The target is a DUF6973 domain-containing protein from Corynebacterium, possibly just one domain of it. The site spans several helices and a loop at the end of the chain, and the binder is an antibody Fv.

Target sequence: MDCTRAKSAIQEAERISGQRFPGPSGDNIQDADRHCIWQALTTVRSHADLARRIAQAHERDRPGPPRSTHMARTSNRTGRDVVLRHENHGSGAVNECHAAADNGRLVII

Starting design: VH: QVQLVQSGAEVKKPGASVKVSCKAFGYTFTDSLMHWVRQAPGQGLEWVGWIQIQYGATRYAQKFQGRVTMTRDTSISTAYMELSRLRSDDTAVYYCARDLYSPDYYSISWGQGTMVTVSS VL: DIQMTQSPSSVSASVGDRVTIACQASQYISSFLNWYQQRPGKAPQLLIYKASNLQSGVPSRFSGSGSGTDFTLTINSLQPEDFATYYCQQDYGPPQTFGGGTKLEIK

Predicted starting complex, target first:
């Protein structure tokens, strides 16, 4: 049940980030924004502990280079923190993630 | 303590390039974002761009696209801004500023500034 | 680009006065607004980040408020060291932009 909400959040984050930052993905600003939004939406719809555990499982299932992992973890944490600290709703968290990406607050390769 | 030490003043002719350095002390250089901001004599502040030190990603103000390049050398904890095709209205003090941000705090530290004078 | 409009451009005040400086963004910036103080010949120094959060080491007589497009810096009980130029700055999206500045002068 909670995993279904996380999968839906992944698909939604892909759509939103692709519209905001068009072009191919790949450790770029779109990818950082997508991770932030995915984790923010999962936290809003469920809770931060689930969002973190799902991200960790995803990393174990598809390990990548250290710098790609660092980028993903930074964006994921920002997405959870945006919800826990300042925003408890989806559209506000999306805006916070977009701003973080644009400001260089998310790690980009 | 965080400290940013910039290279010395430069006098350039129109059409030349300038490369300003900013050496960082007192923090983990790779974990930060470096802004470059300029201020023409008697004028306000103008953002030039940022470089994300970890992997070198950059963003520049549209006004400087094609004329500015920001780089870094992590082995000597130094960031650089190079501005090419200089003109007289590029005369300004150029600051580096280290930006450390999280959702619950923000810290920014400035270099002392580098005066770049562009005159015939 | 997001334009930042500061008002007033200058203000004369006395030690002990309360001063309010306004900053308006040309479009929505959430709370991504910073305030800086700059003395002549010196680099800017951060006072307030994310509209209302006081930077470590900044006196509590400084405060910030606002969100969306309208923001305010307030200085209560001015001290001699507060006479400087103040800038707002948005970091919502690139290019990060500054207001035109407000020069606070001793009356």
């Amino acid at each position: 049940m909670d995993c279904t909400r996380a999968k839906s959040a992944i698909q939604e984050a892909e759509r939103i980030s692709g519209q905001r930052f068009p072009g191919p993905s790949g450790d770029n600003i779109q990818d950082a924004d997508r991770h932030c939004i995915w984790q923010a939406l999962t936290t809003v719809r469920s809770h931060a502990d689930l969002a973190r555990r799902i991200a960790q499982a995803h990393e174990r299932d598809r390990p990548g280079p250290p710098r790609s992992t660092h980028m993903a973890r930074t964006s994921n944490r920002t997405g959870r923190d945006v919800v826990l600290r300042h925003e408890n709703h989806g559209s506000g968290a999306v805006n916070e993630c977009h701003a973080a990406a644009d400001n260089g607050r998310l790690v980009i390769i | 303590q965080v400290q940013l030490v910039q290279s010395g003043a430069e006098v350039k002719k129109p059409g030349a390039s300038v490369k300003v350095s900013c050496k960082a002390f007192g923090y983990t250089f790779t974990d930060s974002l470096m802004h470059w901001v300029r201020q023409a004599p008697g004028q306000g502040l103008e953002w030039v761009g940022w470089i994300q030190i970890q992997y070198g990603a950059t963003r520049y103000a549209q006004k400087f696209q094609g004329r500015v390049t920001m780089t870094r050398d992590t082995s000597i904890s130094t960031a650089y801004m190079e501005l090419s095709r200089l003109r007289s209205d590029d005369t300004a003090v150029y600051y580096c500023a280290r930006d450390l941000y999280s959702p619950d705090y923000y810290s920014i530290s400035w270099g002392q500034g580098t005066m770049v004078t562009v005159s015939s | 680009d997001i334009q930042m409009t500061q008002s007033p451009s200058s203000v004369s005040a006395s030690v002990g006065d309360r001063v309010t400086i306004a900053c308006q963004a040309s479009q929505y910036i959430s709370s991504f607004l910073n305030w800086y103080q700059q003395r002549p010949g010196k680099a800017p120094q951060l006072l307030i980040y994310k509209a209302s959060n006081l930077q470590s080491g900044v006196p509590s007589r400084f405060s910030g408020s606002g969100s969306g497009t309208d923001f305010t810096l307030t200085i209560n009980s001015l001290q001699p060291e507060d006479f400087a130029t103040y800038y707002c700055q948005q970091d919502y999206g690139p290019p990060q932009t500054f207001g035109g500045g407000t020069k606070l002068e001793i009356k």

Numbering runs sequentially along each chain, without an antibody numbering scheme. All structures and binding changes here are computed, not measured. Each variant is compared with the baseline, the best design so far.

## VL positions 30 and 93

Q: VL Ser30 has no steady target contact, and VL Gly93 grazes target Asp102 and Asn103. What comes of swapping serine 30 to threonine together with glycine 93 to lysine?

A: Predicted affinity increases, and both swaps enter the baseline. Thr30 brushes target Asn95, and VH Pro103 gains contact with target Val82. Lys93 lies near the like-charged target Arg20, which hardly explains a gain. Neither swap can be credited alone.

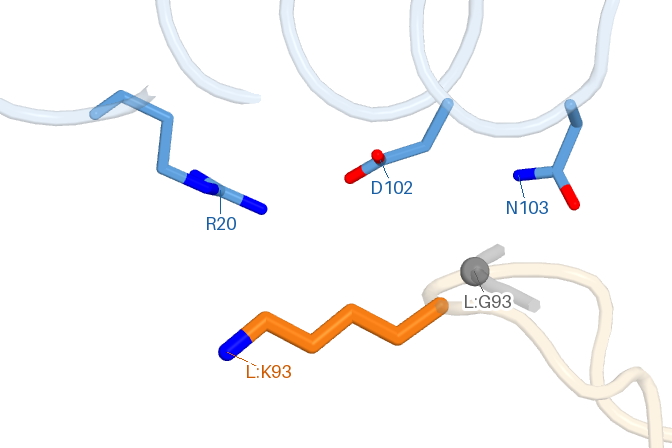
VL glycine 93 to lysine, with the old residue gray, the new orange, and target Arg20, Asp102 and Asn103 blue. Each close-up shows one of several predicted models, with close polar atoms joined by dashes; the discussion ignores those that don't recur across predictions.

## VL position 32

Q: VL Phe32 rests against target Glu96 and Ala99. How does phenylalanine 32 to asparagine fare?

A: The swap is predicted to be neutral, so the baseline stands. Asparagine only skims those residues, suggesting that the ring's packing contributes little.

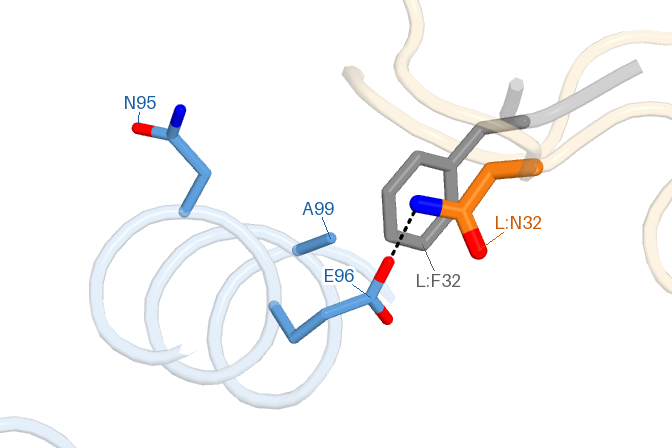
VL phenylalanine 32 to asparagine, beside target Asn95, Glu96 and Ala99.

## VH position 33

Q: VH Leu33 sits against target Gly104. What does leucine 33 to tyrosine do?

A: The predicted effect is strongly negative, and leucine stays. The variant cannot be placed reliably on the target. A bulky ring probably lacks room so near the loop's backbone.

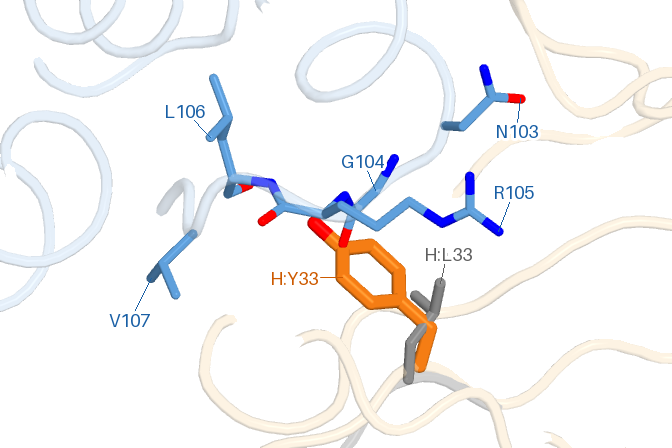
VH leucine 33 to tyrosine, laid onto the baseline pose by target Asn103 through Val107.

## VH position 33 again

Q: At that same contact with target Gly104, what about VH leucine 33 to valine?

A: This swap is predicted to be beneficial and joins the baseline. Valine still meets Gly104, while VH Trp50 gains packing against target Asp102. The shorter side chain may let its neighbors settle closer.

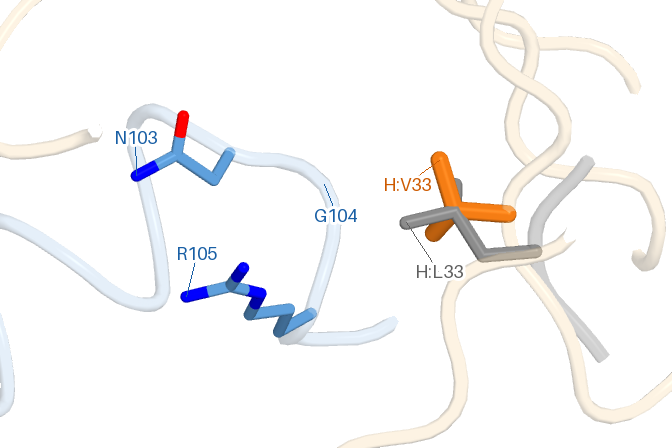
VH leucine 33 to valine, with target Asn103, Gly104 and Arg105.

## VL position 31

Q: VL Ser31 makes no lasting contact with the target. What follows from serine 31 to aspartate?

A: Predicted affinity holds about level, and the baseline is unchanged. Aspartate also finds no partner, so its charge probably goes unused.

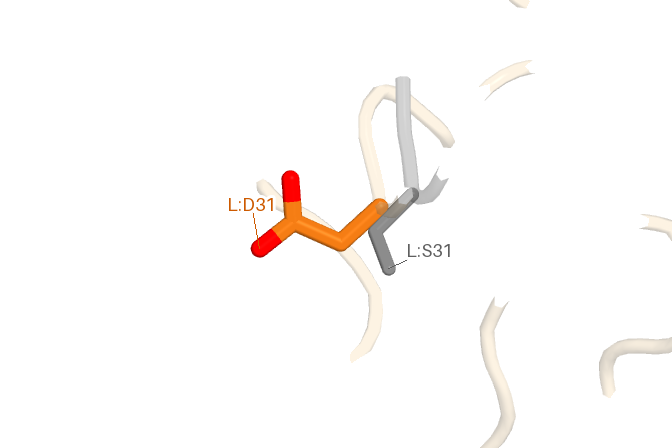
VL serine 31 to aspartate, with no target residue close enough to draw.

## VH position 59

Q: VH Arg59 forms a salt bridge with target Asp102. What is the effect of arginine 59 to isoleucine?

A: Predicted affinity decreases sharply, so arginine remains. No dependable bound structure emerges. Isoleucine is short and uncharged, making loss of the salt bridge a likely cause.

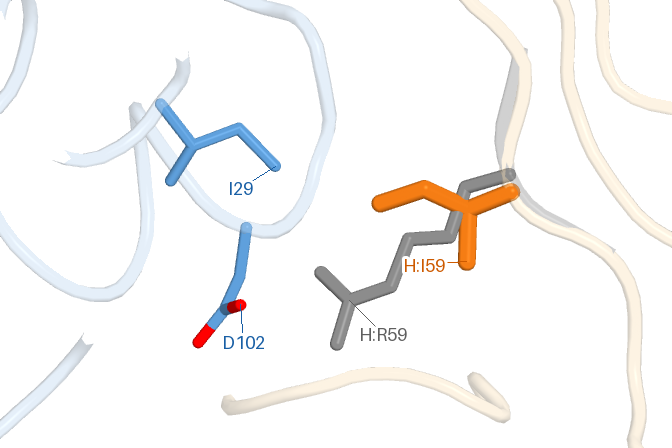
VH arginine 59 to isoleucine, overlaid on the baseline pose near target Ile29 and Asp102.

## VH position 50

Q: VH Trp50 lies across target Asp102, Asn103 and Gly104, hydrogen bonding to the Asp102 backbone. What happens with tryptophan 50 to lysine?

A: The swap is predicted to be highly deleterious and is dropped. The binding arrangement becomes uncertain, presumably because a flexible, charged chain cannot replace the broad, rigid ring.

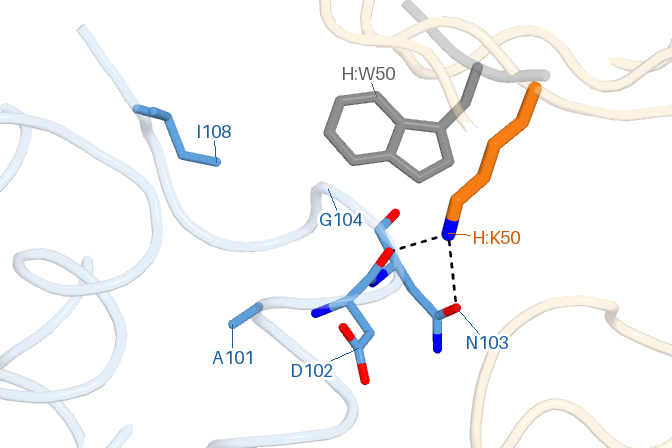
VH tryptophan 50 to lysine, near target Asp102, Asn103 and Gly104.

## VL position 96

Q: VL Gln96 hydrogen bonds to target Asn103. How does glutamine 96 to leucine compare?

A: The predicted effect is neutral, and glutamine stays. Leucine nestles against Asn103, VH Tyr101 loses a hydrogen bond to target Glu96, and VL Lys93 no longer sits close to target Arg20's charge. Packing and reduced repulsion may offset the lost bonds.

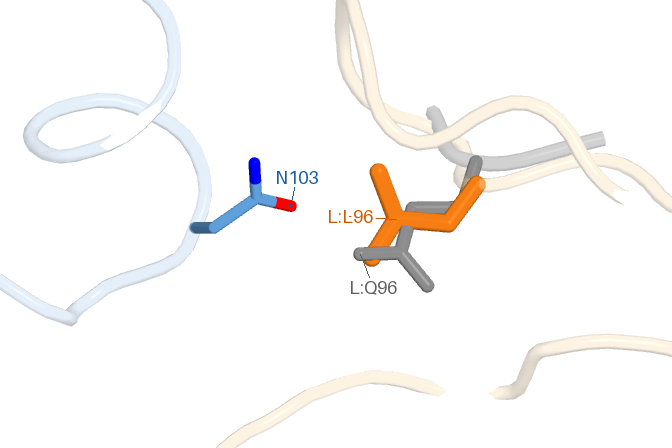
VL glutamine 96 to leucine, next to target Asn103.

## VL position 94

Q: VL Pro94 leans on target Asp102. What results from proline 94 to alanine?

A: The predicted effect is positive, making this variant the baseline. Alanine's backbone hydrogen bonds to Asp102, plausibly through the amide hydrogen that proline lacks. VH Arg59 also reaches target Ile29, VH Tyr101 meets target Ala100, and the VL Tyr92 backbone bonds to target Arg20.

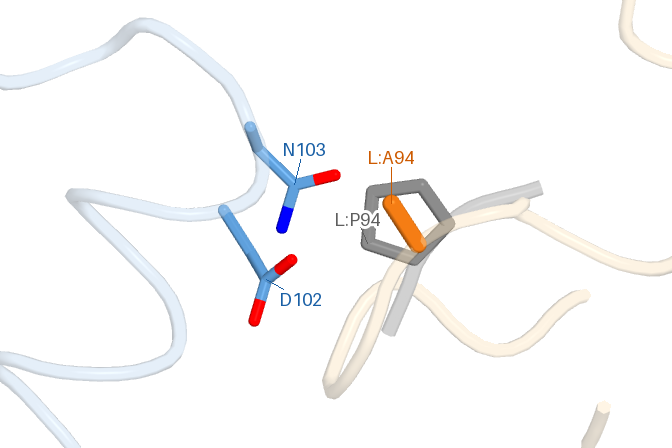
VL proline 94 to alanine, with target Asp102 and Asn103.

## VH position 31

Q: VH Asp31 has no steady partner on the target. Where does aspartate 31 to leucine lead?

A: Predicted affinity decreases, and the baseline keeps aspartate. Leucine has no steady partner either, so the contacts do not explain the result.

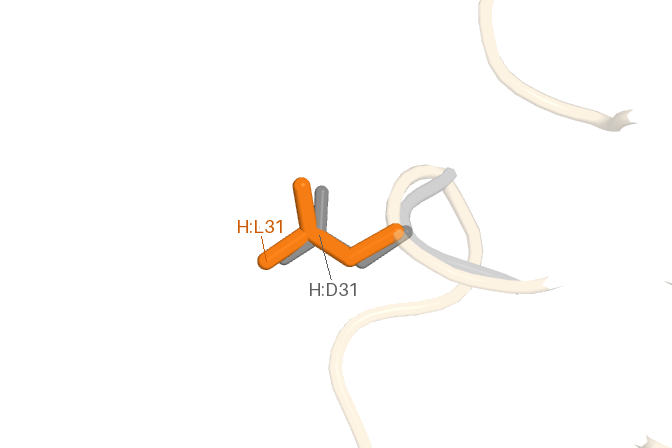
VH aspartate 31 to leucine, with no target residue within drawing range.

## VH position 52

Q: VH Gln52 hydrogen bonds to the backbone of target Gly104, Leu106 and Ile108, and touches target Val107. What does glutamine 52 to asparagine bring?

A: Predicted affinity decreases greatly, and the swap is discarded. Asparagine keeps only the Gly104 bond. VH Gln54 also loses target His70, and VH Tyr55 loses target Arg67 and Ile109. One carbon shorter, the side chain apparently cannot reach along the loop.

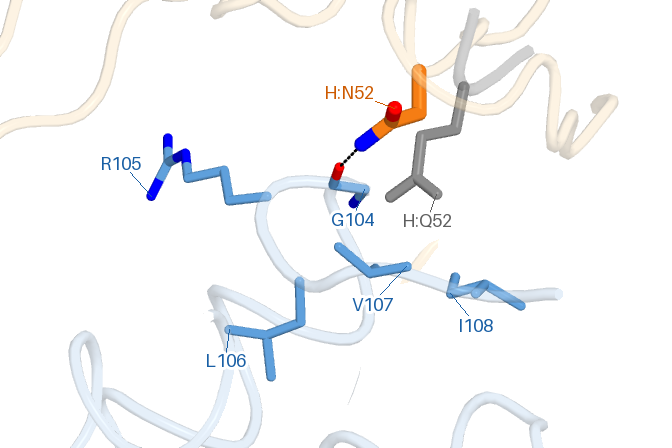
VH glutamine 52 to asparagine, alongside target Gly104 through Ile108.

## VL position 96 again

Q: VL Gln96 still bonds to target Asn103. What about glutamine 96 to histidine?

A: This is predicted to be neutral and is not carried forward. Histidine contacts Asn103 and hydrogen bonds to target Asp102. Among other shifts, target Arg105 gains a hydrogen bond from VH Tyr106 but loses its salt bridge with VL Asp91. Gains and losses seem to cancel.

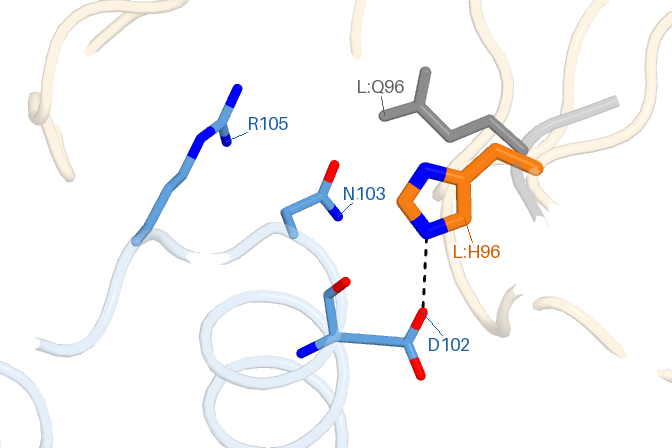
VL glutamine 96 to histidine, among target Asp102, Asn103 and Arg105.

## VH position 101

Q: VH Tyr101 presses against target Ala100 and Arg105. How does tyrosine 101 to tryptophan turn out?

A: Predicted affinity increases, and the baseline takes the swap. Tryptophan keeps both contacts and adds target Thr78, so its larger ring probably covers more surface.

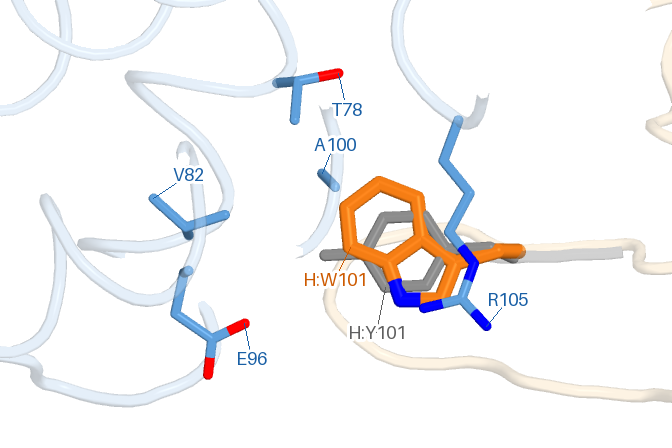
VH tyrosine 101 to tryptophan, facing target Thr78, Ala100 and Arg105.

## VL position 92

Q: VL Tyr92 touches and hydrogen bonds to target Asn95, while its backbone bonds to target Arg20. What comes of tyrosine 92 to glycine?

A: Predicted affinity is about the same, so tyrosine remains. The Arg20 bond survives, but the Asn95 contacts go, as do backbone bonds from VH Pro103 and VL Ala94, the latter now resting against target Asp102. The ring appears dispensable, though the contacts do not show why.

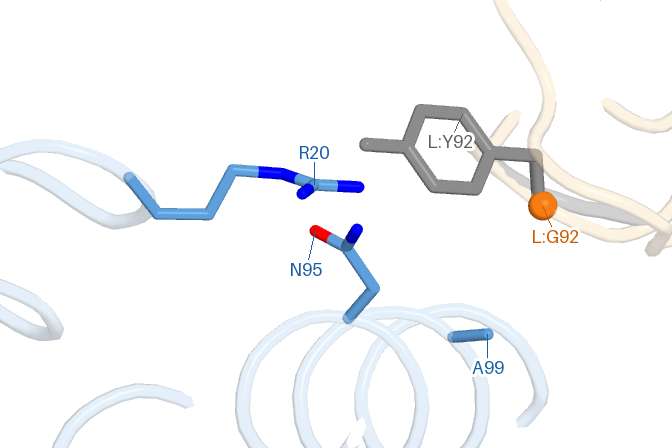
VL tyrosine 92 to glycine, near target Arg20, Asn95 and Ala99.

## VH position 54

Q: VH Gln54 lies against target His70. What does glutamine 54 to methionine do?

A: The predicted effect is neutral, leaving the baseline in place. Methionine keeps the contact, although VH Pro103 loses its backbone bond to target His86. Similar length may matter more here than polarity.

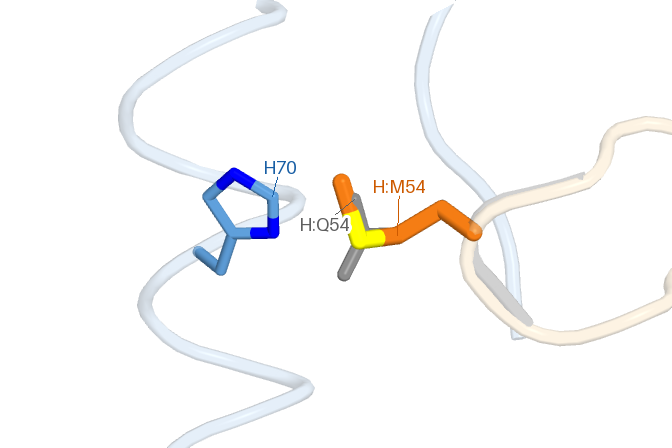
VH glutamine 54 to methionine, beside target His70.

## VH position 104

Q: VH Asp104 lies along target Arg85 and forms a salt bridge with it. How does aspartate 104 to serine fare?

A: The swap is predicted to be neutral, and aspartate stays. Serine keeps the packing without the bridge. Pairing charges costs them some hydration, which may cancel the attraction here.

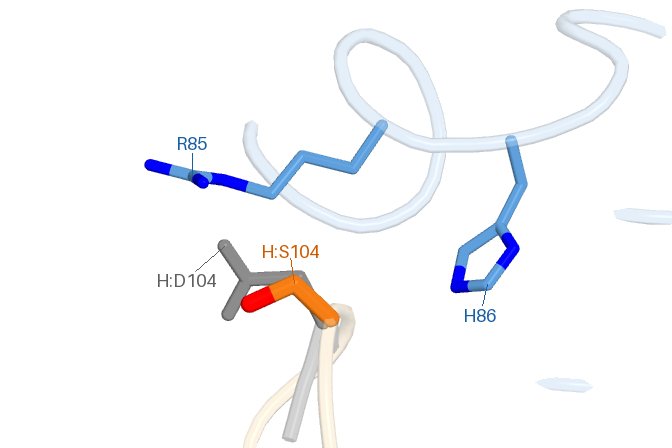
VH aspartate 104 to serine, with target Arg85 and His86.

## The resulting design

The best design carries VH Val33 and Trp101 with VL Thr30, Lys93 and Ala94. Its predicted binding is far better than the start's, and its interface is modelled with confidence.

Final design: VH: QVQLVQSGAEVKKPGASVKVSCKAFGYTFTDSVMHWVRQAPGQGLEWVGWIQIQYGATRYAQKFQGRVTMTRDTSISTAYMELSRLRSDDTAVYYCARDLWSPDYYSISWGQGTMVTVSS VL: DIQMTQSPSSVSASVGDRVTIACQASQYITSFLNWYQQRPGKAPQLLIYKASNLQSGVPSRFSGSGSGTDFTLTINSLQPEDFATYYCQQDYKAPQTFGGGTKLEIK

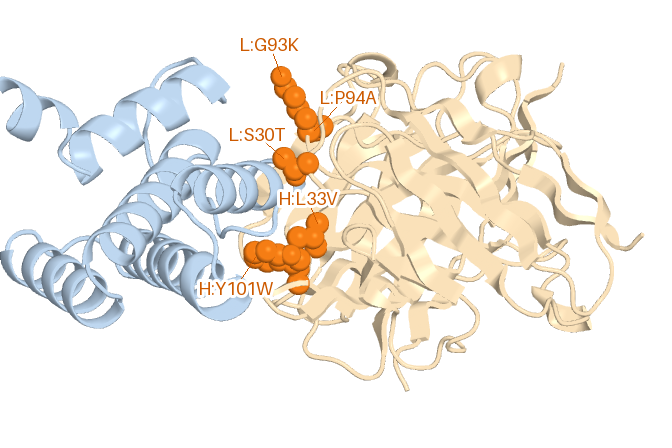
The final complex, with the target pale blue, the binder pale orange and the changed side chains as orange spheres.

## What this target wants

The predictions favor a close fit to target Asp102 through Ile108. Three VH residues appear to carry it: a broad aromatic ring at 50, a glutamine long enough to bond along the loop at 52, and an arginine paired with target Asp102 at 59.

Around them, the predictions favor compact valine at VH 33, large tryptophan at VH 101, and alanine with its free backbone amide at VL 94. VL Thr30 and Lys93 are supported only as a pair. VL 31, 32, 92 and 96 and VH 54 and 104 tolerate the swaps tried, so even a salt bridge can be expendable.

To preserve predicted affinity, avoid a bulky ring at VH 33, a shorter reach at VH 52, loss of the VH 50 ring or VH 59 charge, and, for unclear reasons, leucine at VH 31.